Interviewer: The target is a profilin superfamily protein from Hexamita inflata: MISTGYAIMTIEEQKCNILTQNNIKFDEQNLLKLLVTREQAITIGMKINDQRYEVYQYEKKDGELQIQGRTQSMESGFAVVVIDKHLAITYYDYPLLAPSCIKWVKEQLIQVMKK

The starting binder is an antibody Fv: VH: EVQLVESGGGLIQPGGSLRLSCVVSGFTVSKYAMSWIRQAPGKGLEWVSVIDKNGNTYYADSVKGRFTISRDSSQNTLYLQMNSLRAEDTAVYYCARESFSIDAWGQGTLVTVSS VL: DIQMTQSPSPLSASVGDRVTITCQASQDIFMYLNWYQQKPGKAPKLLIHDASNLAAGVPSRFSGSGSGTDFTFTISSLQPEDIATYYCQQIYDMPSTFGGGTKVEIK

Predicted complex (target, then binder):
Amino acid sequence: MISTGYAIMTIEEQKCNILTQNNIKFDEQNLLKLLVTREQAITIGMKINDQRYEVYQYEKKDGELQIQGRTQSMESGFAVVVIDKHLAITYYDYPLLAPSCIKWVKEQLIQVMKK
Amino acid sequence: EVQLVESGGGLIQPGGSLRLSCVVSGFTVSKYAMSWIRQAPGKGLEWVSVIDKNGNTYYADSVKGRFTISRDSSQNTLYLQMNSLRAEDTAVYYCARESFSIDAWGQGTLVTVSS
Amino acid sequence: DIQMTQSPSPLSASVGDRVTITCQASQDIFMYLNWYQQKPGKAPKLLIHDASNLAAGVPSRFSGSGSGTDFTFTISSLQPEDIATYYCQQIYDMPSTFGGGTKVEIK
């Protein structure tokens, strides 16, 4: 496991159906609002384990949405990966870095999608 | 007030060993990722090593197997044990509180490796 | 390792000039790039984190922009106290790496 904590879920009719959750707490309504537009994601940010993460990147490419950001203190980062109706959310404390954590959580997401 | 004070640098022959110390005040060393960054005379900055708040350690390839980062929470001190020193290890060594940015640096201690 | 290439180096300019320093990453690092100022004999000082966010207490004449592989650091009006070497740093992937530095001098 190459993250501090993560969750994998499906999104159906504005509802999160949690499939896996490990060492992470988040507000599902915050997460759903994060997915609407880039401007809204940057404005609202993401709260994970009672810490606010600012959104620094929102990119949709090849049928995949990636959202990335960090806490103001710069001690923790987060990422959200959405493919079709499957979503993974992770956070990672320094010195864990974005590419390893995103790659790992995306591999977990793809494994779940093959069911 | 955050302070980081390095010591233990000096002149050593190739193949020798030194232990650098960094006494920290204004925060608890074990509650943050702590790092060593070096700068060869007249050259740029090079990241050397980090220890995270869980005690996991990471090293640059150029020092892996020769250097060991550690800390002592009771003395609020970060260490760098440097073994099998080479001429290319000659640098000012900075202690730093590291996150996704480096907001607190010591003043550095010079290590010179020369025959 | 992600290679960071800075230019120009060195750079000479007059007081009041707009100074522009660029940093290029060998791969996409998104916005995970910091800028530091180092004066002679001193430790580096964080100026900008995550490409464009000024650190606390940093004068507004300093700014940063860019994402992906190409980043720009700007001093809008060079002051005598800005004589220093400036470094970019990627913090996207381990190991964290710095650019070679840009020494800014007054003509």

How does it sit?

Designer: Every structure and binding change here is computed, with nothing measured in a lab. Binder residues are marked HC (heavy chain) or LC (light chain) and numbered sequentially along each chain; unmarked residues are the target's.

HC F100, in CDR-H3, nestles among R70, M74, Y92, Y94 and L97 and forms a backbone hydrogen bond with M74. HC E98 hydrogen-bonds to Y94, and CDR-H2 covers P95. LC D50 makes a salt bridge with R70, and LC Y32 hydrogen-bonds to Q68.

Interviewer: Would the HC A33V+LC I91F variant bind less well than the start?

Designer: No, about as well by prediction, so the start remains our reference, the best design so far. HC V33 adds P95 to its Y94 contact, while LC F91 stays against Y94 but loses a backbone hydrogen bond to R70.

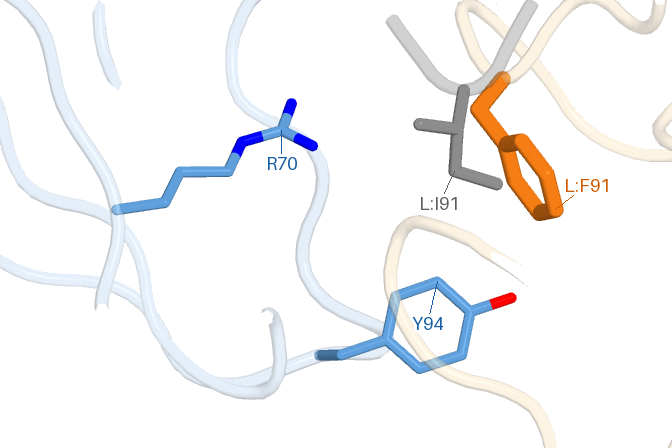
LC I91F near R70 and Y94, with the old side chain gray, the new one orange and target residues blue. Throughout, dashed lines are the polar contacts of just the one model drawn; the text follows the consensus of the predictions, so the two can differ.

Interviewer: Can you tell me whether HC Y58S+LC N53D improves affinity?

Designer: No, predicted affinity is steady, and we keep the reference. HC S58 no longer reaches P95, and LC D53 gives up a faint touch on Y56. Neither old contact seems essential.

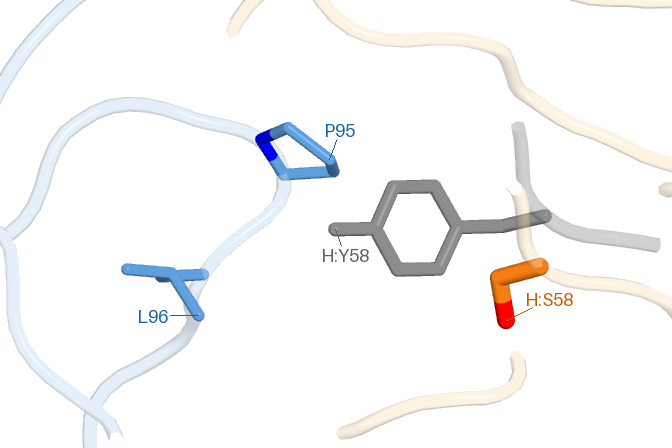
HC Y58S with P95 and L96.

Interviewer: Does HC F100L+LC N53Y reduce affinity?

Designer: No, computed affinity increases, making this the reference. The smaller HC L100 lets go of Y92 and L97 but keeps the M74 backbone bond. In CDR-L2, LC Y53 lies against Y56, which asparagine only grazed. That aromatic pairing may help, though the mutations share the credit.

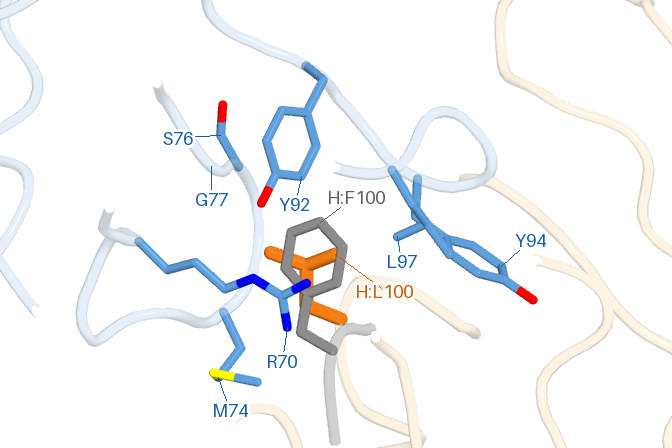
HC F100L among R70, M74, Y92, Y94 and L97.

Interviewer: Would HC S101A+LC M31F bind less well than that?

Designer: Yes, far less well in the prediction, so it is dropped. HC 101 brushes M74 either way, while LC F31, in CDR-L1, trades Y56 for Q57. HC V50 loses Y94 and P95, and HC S99 its hydrogen bond to M74, suggesting a disturbed heavy-chain fit.

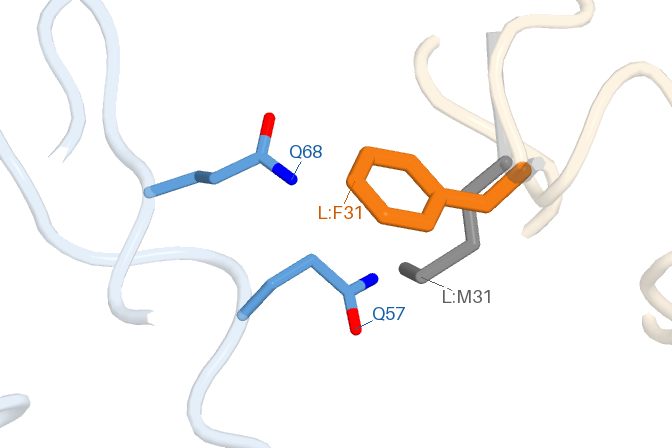
LC M31F near Q57 and Q68, with the old binder laid onto the new pose.

Interviewer: Does this round's HC E98D+LC M31F improve affinity?

Designer: No, predicted affinity drops sharply, and the reference stays. HC E98 was bonded to Y94 and LC M31 touched Y56, but the variant has no reliable placement, so contacts cannot explain the loss.

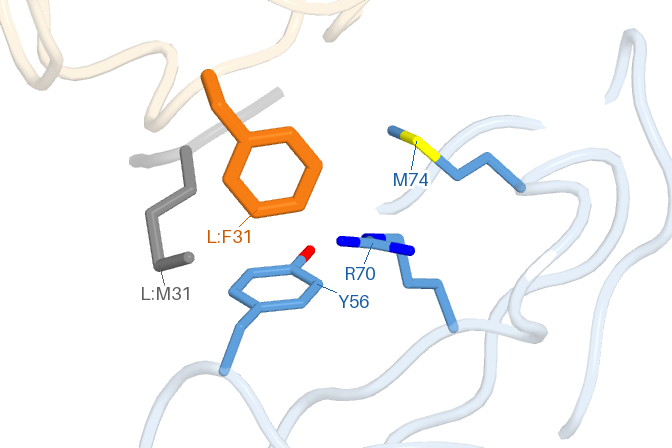
LC M31F with Y56, R70 and M74.

Interviewer: Does HC L100H+LC Y92R reduce it?

Designer: Yes, modelled affinity decreases, so neither is kept. HC H100 gains hydrogen bonds to R70 and the L96 backbone, and LC R92 still meets P99, but HC V50 leaves Y94 and P95. Arginine may suit a proline surface less than an aromatic ring does, though this pair cannot establish that.

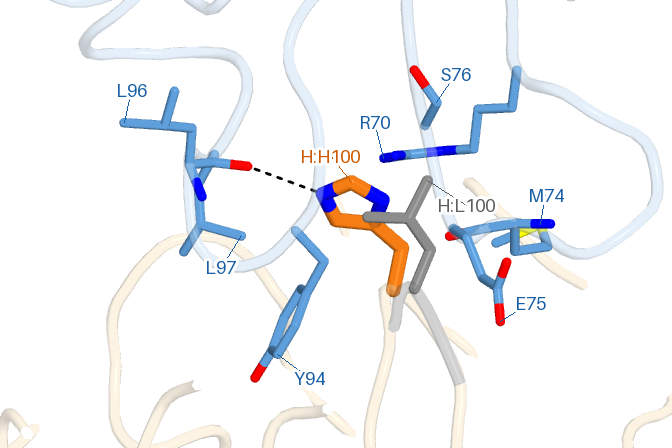
HC L100H among R70, M74, Y94 and L96.

Interviewer: Would LC F30N+LC Y32N bind less well?

Designer: Yes, it is expected to bind far less well, and we discard it. LC F30 lay on Q57, while LC Y32 covered Y56 and R70 and bonded to Q68. With two small polar residues, no dependable pose emerges, so CDR-L1 probably needs at least one of those rings.

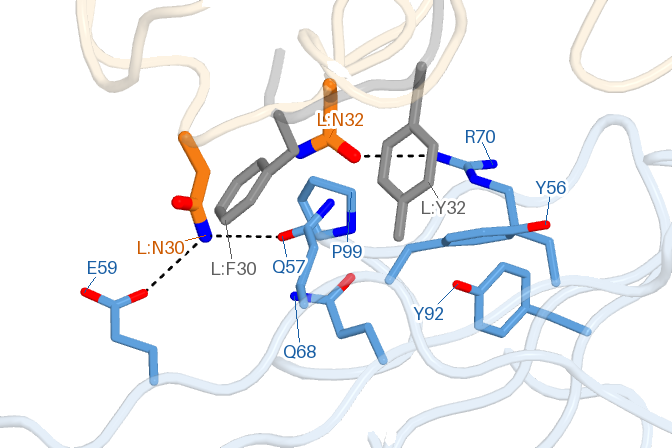
LC F30N+LC Y32N near Y56, Q57, Q68 and R70.

Interviewer: Could you say whether HC S99G+HC L100H improves affinity?

Designer: Yes, predicted affinity improves, and this becomes the reference. Glycine gives up serine's hydrogen bond to the M74 backbone. Histidine again bonds to R70 and the L96 backbone, which leucine's side chain cannot do, and LC Y32 settles against A98 and P99. Glycine's flexibility may help seat the histidine, or LC Y92R may have masked its value earlier.

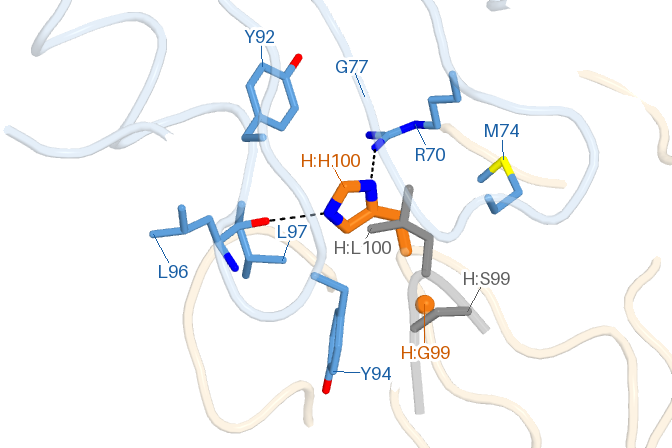
HC S99G+HC L100H beside R70, M74, Y94 and L96.

Interviewer: Does HC Y58H+LC Y32A reduce affinity?

Designer: Yes, computed affinity falls steeply, so the reference holds. HC H58 leaves P95, and LC A32 loses Q68, A98 and P99. Since removing the HC Y58 ring was tolerated earlier, I suspect the alanine.

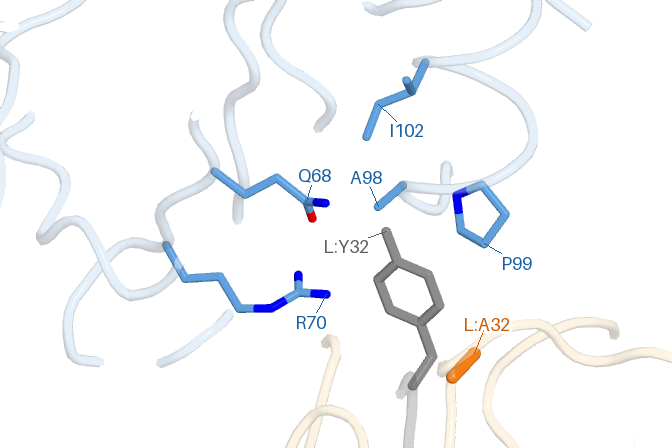
LC Y32A facing Q68, A98 and P99.

Interviewer: Would HC S101P+LC Y53F bind less well?

Designer: Yes, far less well by prediction, and it is set aside. LC F53 stays on Y56 but lacks the hydroxyl to bond with its backbone. HC P101 still touches M74, yet neighbouring HC H100 loses its bonds to R70 and L96, perhaps because proline constrains the loop.

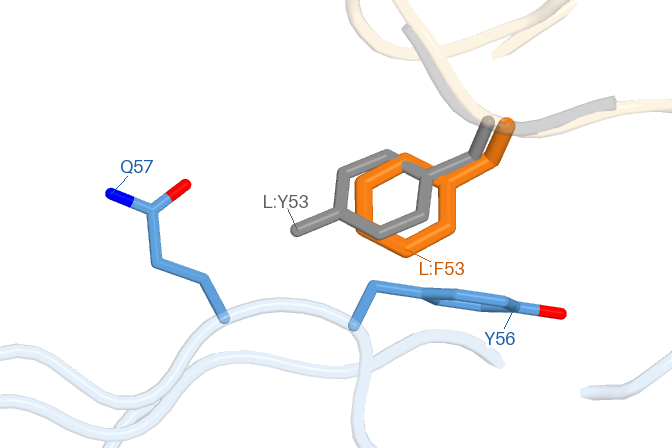
LC Y53F beside Y56 and Q57.

Interviewer: On the current reference, does HC E98D+LC M31F improve affinity?

Designer: Yes, predicted affinity improves, and both are carried forward. HC E98 now only rests against Y94, and the shorter aspartate restores the hydrogen bond. LC F31 touches Q57 as methionine did. This same pair fared very badly before HC S99G+HC L100H, so its value apparently depends on the surrounding CDR-H3.

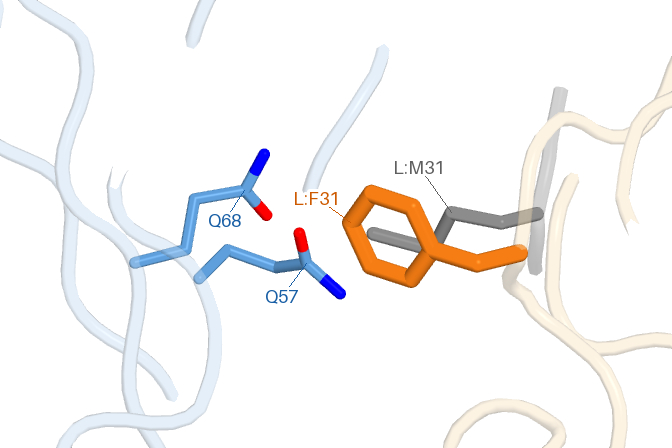
LC M31F next to Q57 and Q68.

Interviewer: Does LC H49E+LC D50W reduce affinity?

Designer: Yes, modelled affinity decreases greatly, so we keep neither. The framework glutamate abandons Y56 and M74, and tryptophan swaps the R70 salt bridge for contact with M74. The pose shifts, and HC H100 loses R70 too. That arginine probably needs its acidic partner.

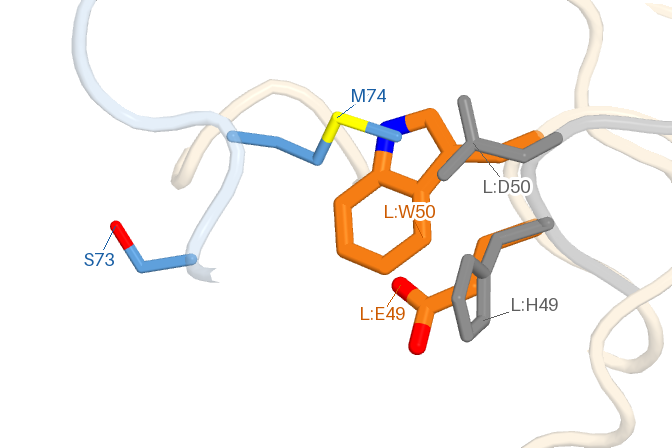
LC H49E+LC D50W near S73 and M74, with the old binder laid onto the new pose.

Interviewer: Would HC D103L+LC S96V bind less well?

Designer: No, it is predicted to bind better and becomes the reference. HC L103 gives up a hydrogen bond to S73 but touches both S73 and M74, plausibly because leucine suits the greasy methionine. LC V96, in CDR-L3, just grazes Y94 and L97, where serine had no lasting contact.

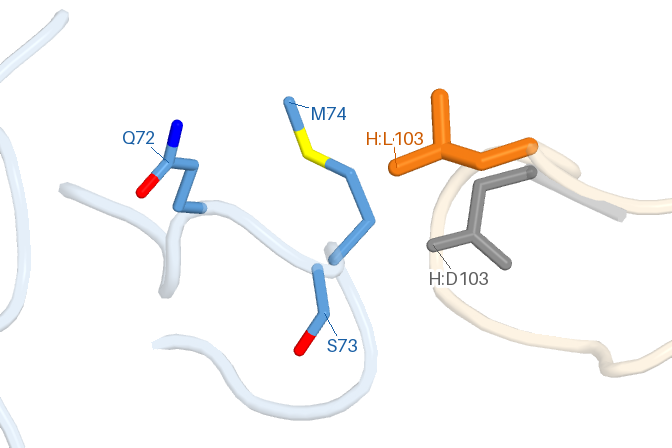
HC D103L beside Q72, S73 and M74.

Interviewer: Can you tell me whether HC V50E+LC Y32F improves affinity?

Designer: No, predicted affinity plunges, and the reference stays. HC E50 trades P95 for a hydrogen bond to Y94, and CDR-H2 picks up M1 and I2. LC F32 keeps A98 and P99 but cannot bond to Q68. Either the missing hydroxyl or a charge in a nonpolar spot could be responsible.

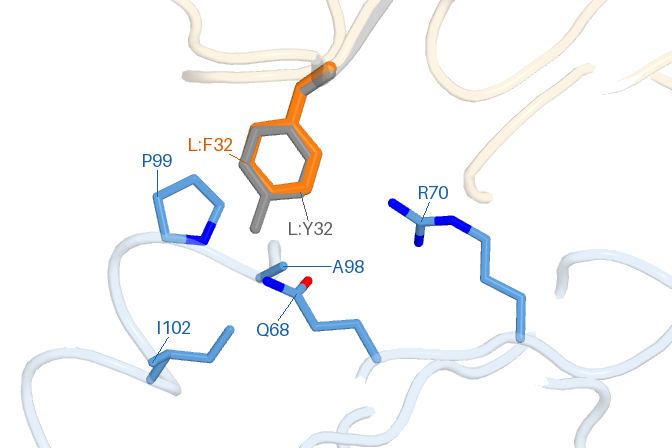
LC Y32F with Q68, A98 and P99.

Interviewer: Does HC A33S+LC Y53F reduce affinity?

Designer: No, computed affinity seems steady, leaving the reference unchanged. HC S33 replaces alanine's packing on Y94 with a bond to its backbone, while LC F53 again loses its bond to Y56. That hydroxyl looks dispensable here, which points to HC S101P in the earlier drop.

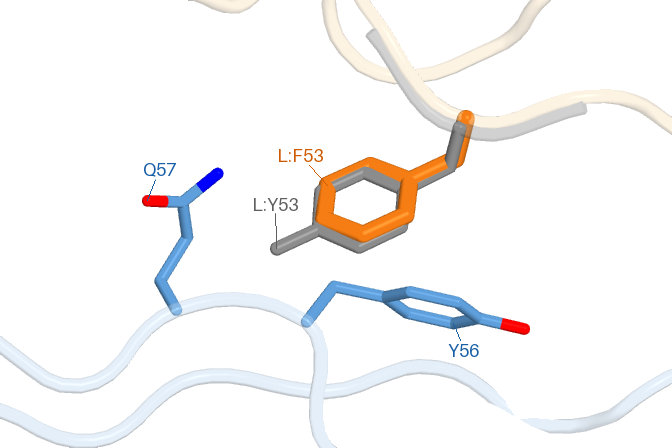
LC Y53F against Y56 and Q57.

Interviewer: Would HC A33S+LC V96T bind less well?

Designer: No, about as well by prediction, so neither is adopted. HC S33 both touches Y94 and bonds to its backbone, and LC T96 skims Y94 and L97 like valine. The extra bond brings no evident gain.

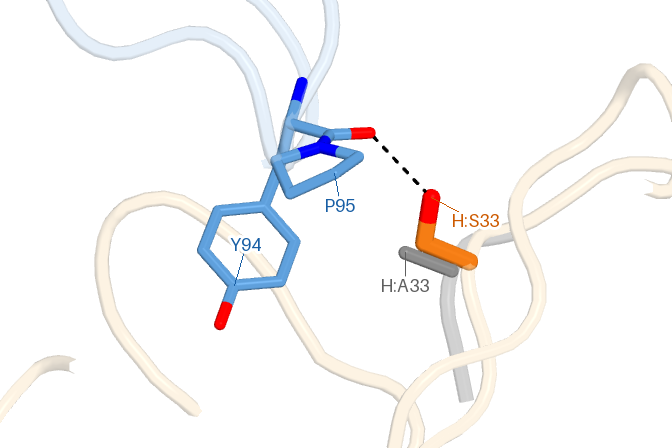
HC A33S beside Y94 and P95.

Interviewer: Which design comes out best overall?

Designer: The one carrying HC E98D+HC S99G+HC F100H+HC D103L and LC M31F+LC N53Y+LC S96V. It is predicted to bind far better than the start, with a confidently modelled interface.

Its sequence is: VH: EVQLVESGGGLIQPGGSLRLSCVVSGFTVSKYAMSWIRQAPGKGLEWVSVIDKNGNTYYADSVKGRFTISRDSSQNTLYLQMNSLRAEDTAVYYCARDGHSILAWGQGTLVTVSS VL: DIQMTQSPSPLSASVGDRVTITCQASQDIFFYLNWYQQKPGKAPKLLIHDASYLAAGVPSRFSGSGSGTDFTFTISSLQPEDIATYYCQQIYDMPVTFGGGTKVEIK

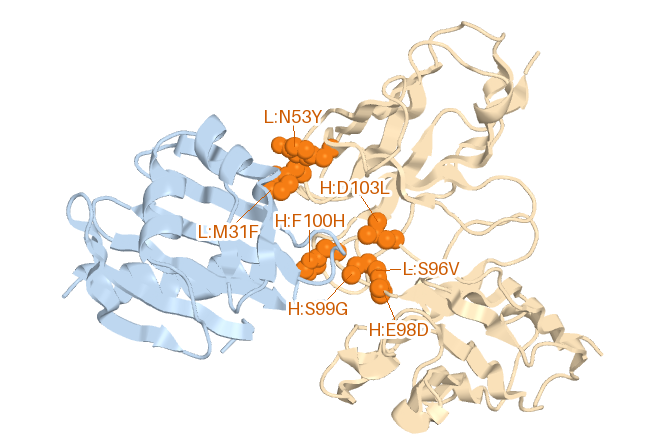
The final complex, with the target pale blue, the binder pale orange and side chains that differ from the start as orange spheres.

Interviewer: So what does this target want from a binder?

Designer: With mutations always paired, individual preferences are inferences. The predictions favor a CDR-H3 with histidine at HC 100, bonding to R70 and the backbones of M74 and L96, and glycine before it. In that setting they favor aspartate at HC 98 for Y94 and leucine at HC 103 for M74. On the light chain they favor an acid at LC 50 for R70, tyrosine at LC 32 for Q68, A98 and P99, and an aromatic ring at LC 53 against Y56. HC 33, HC 58 and LC 96 appear more forgiving.

They argue against replacing LC Y32, disrupting the LC H49 and LC D50 pair, putting proline at HC 101 or charge at HC 50, and adopting HC E98D+LC M31F without the glycine and histidine in CDR-H3.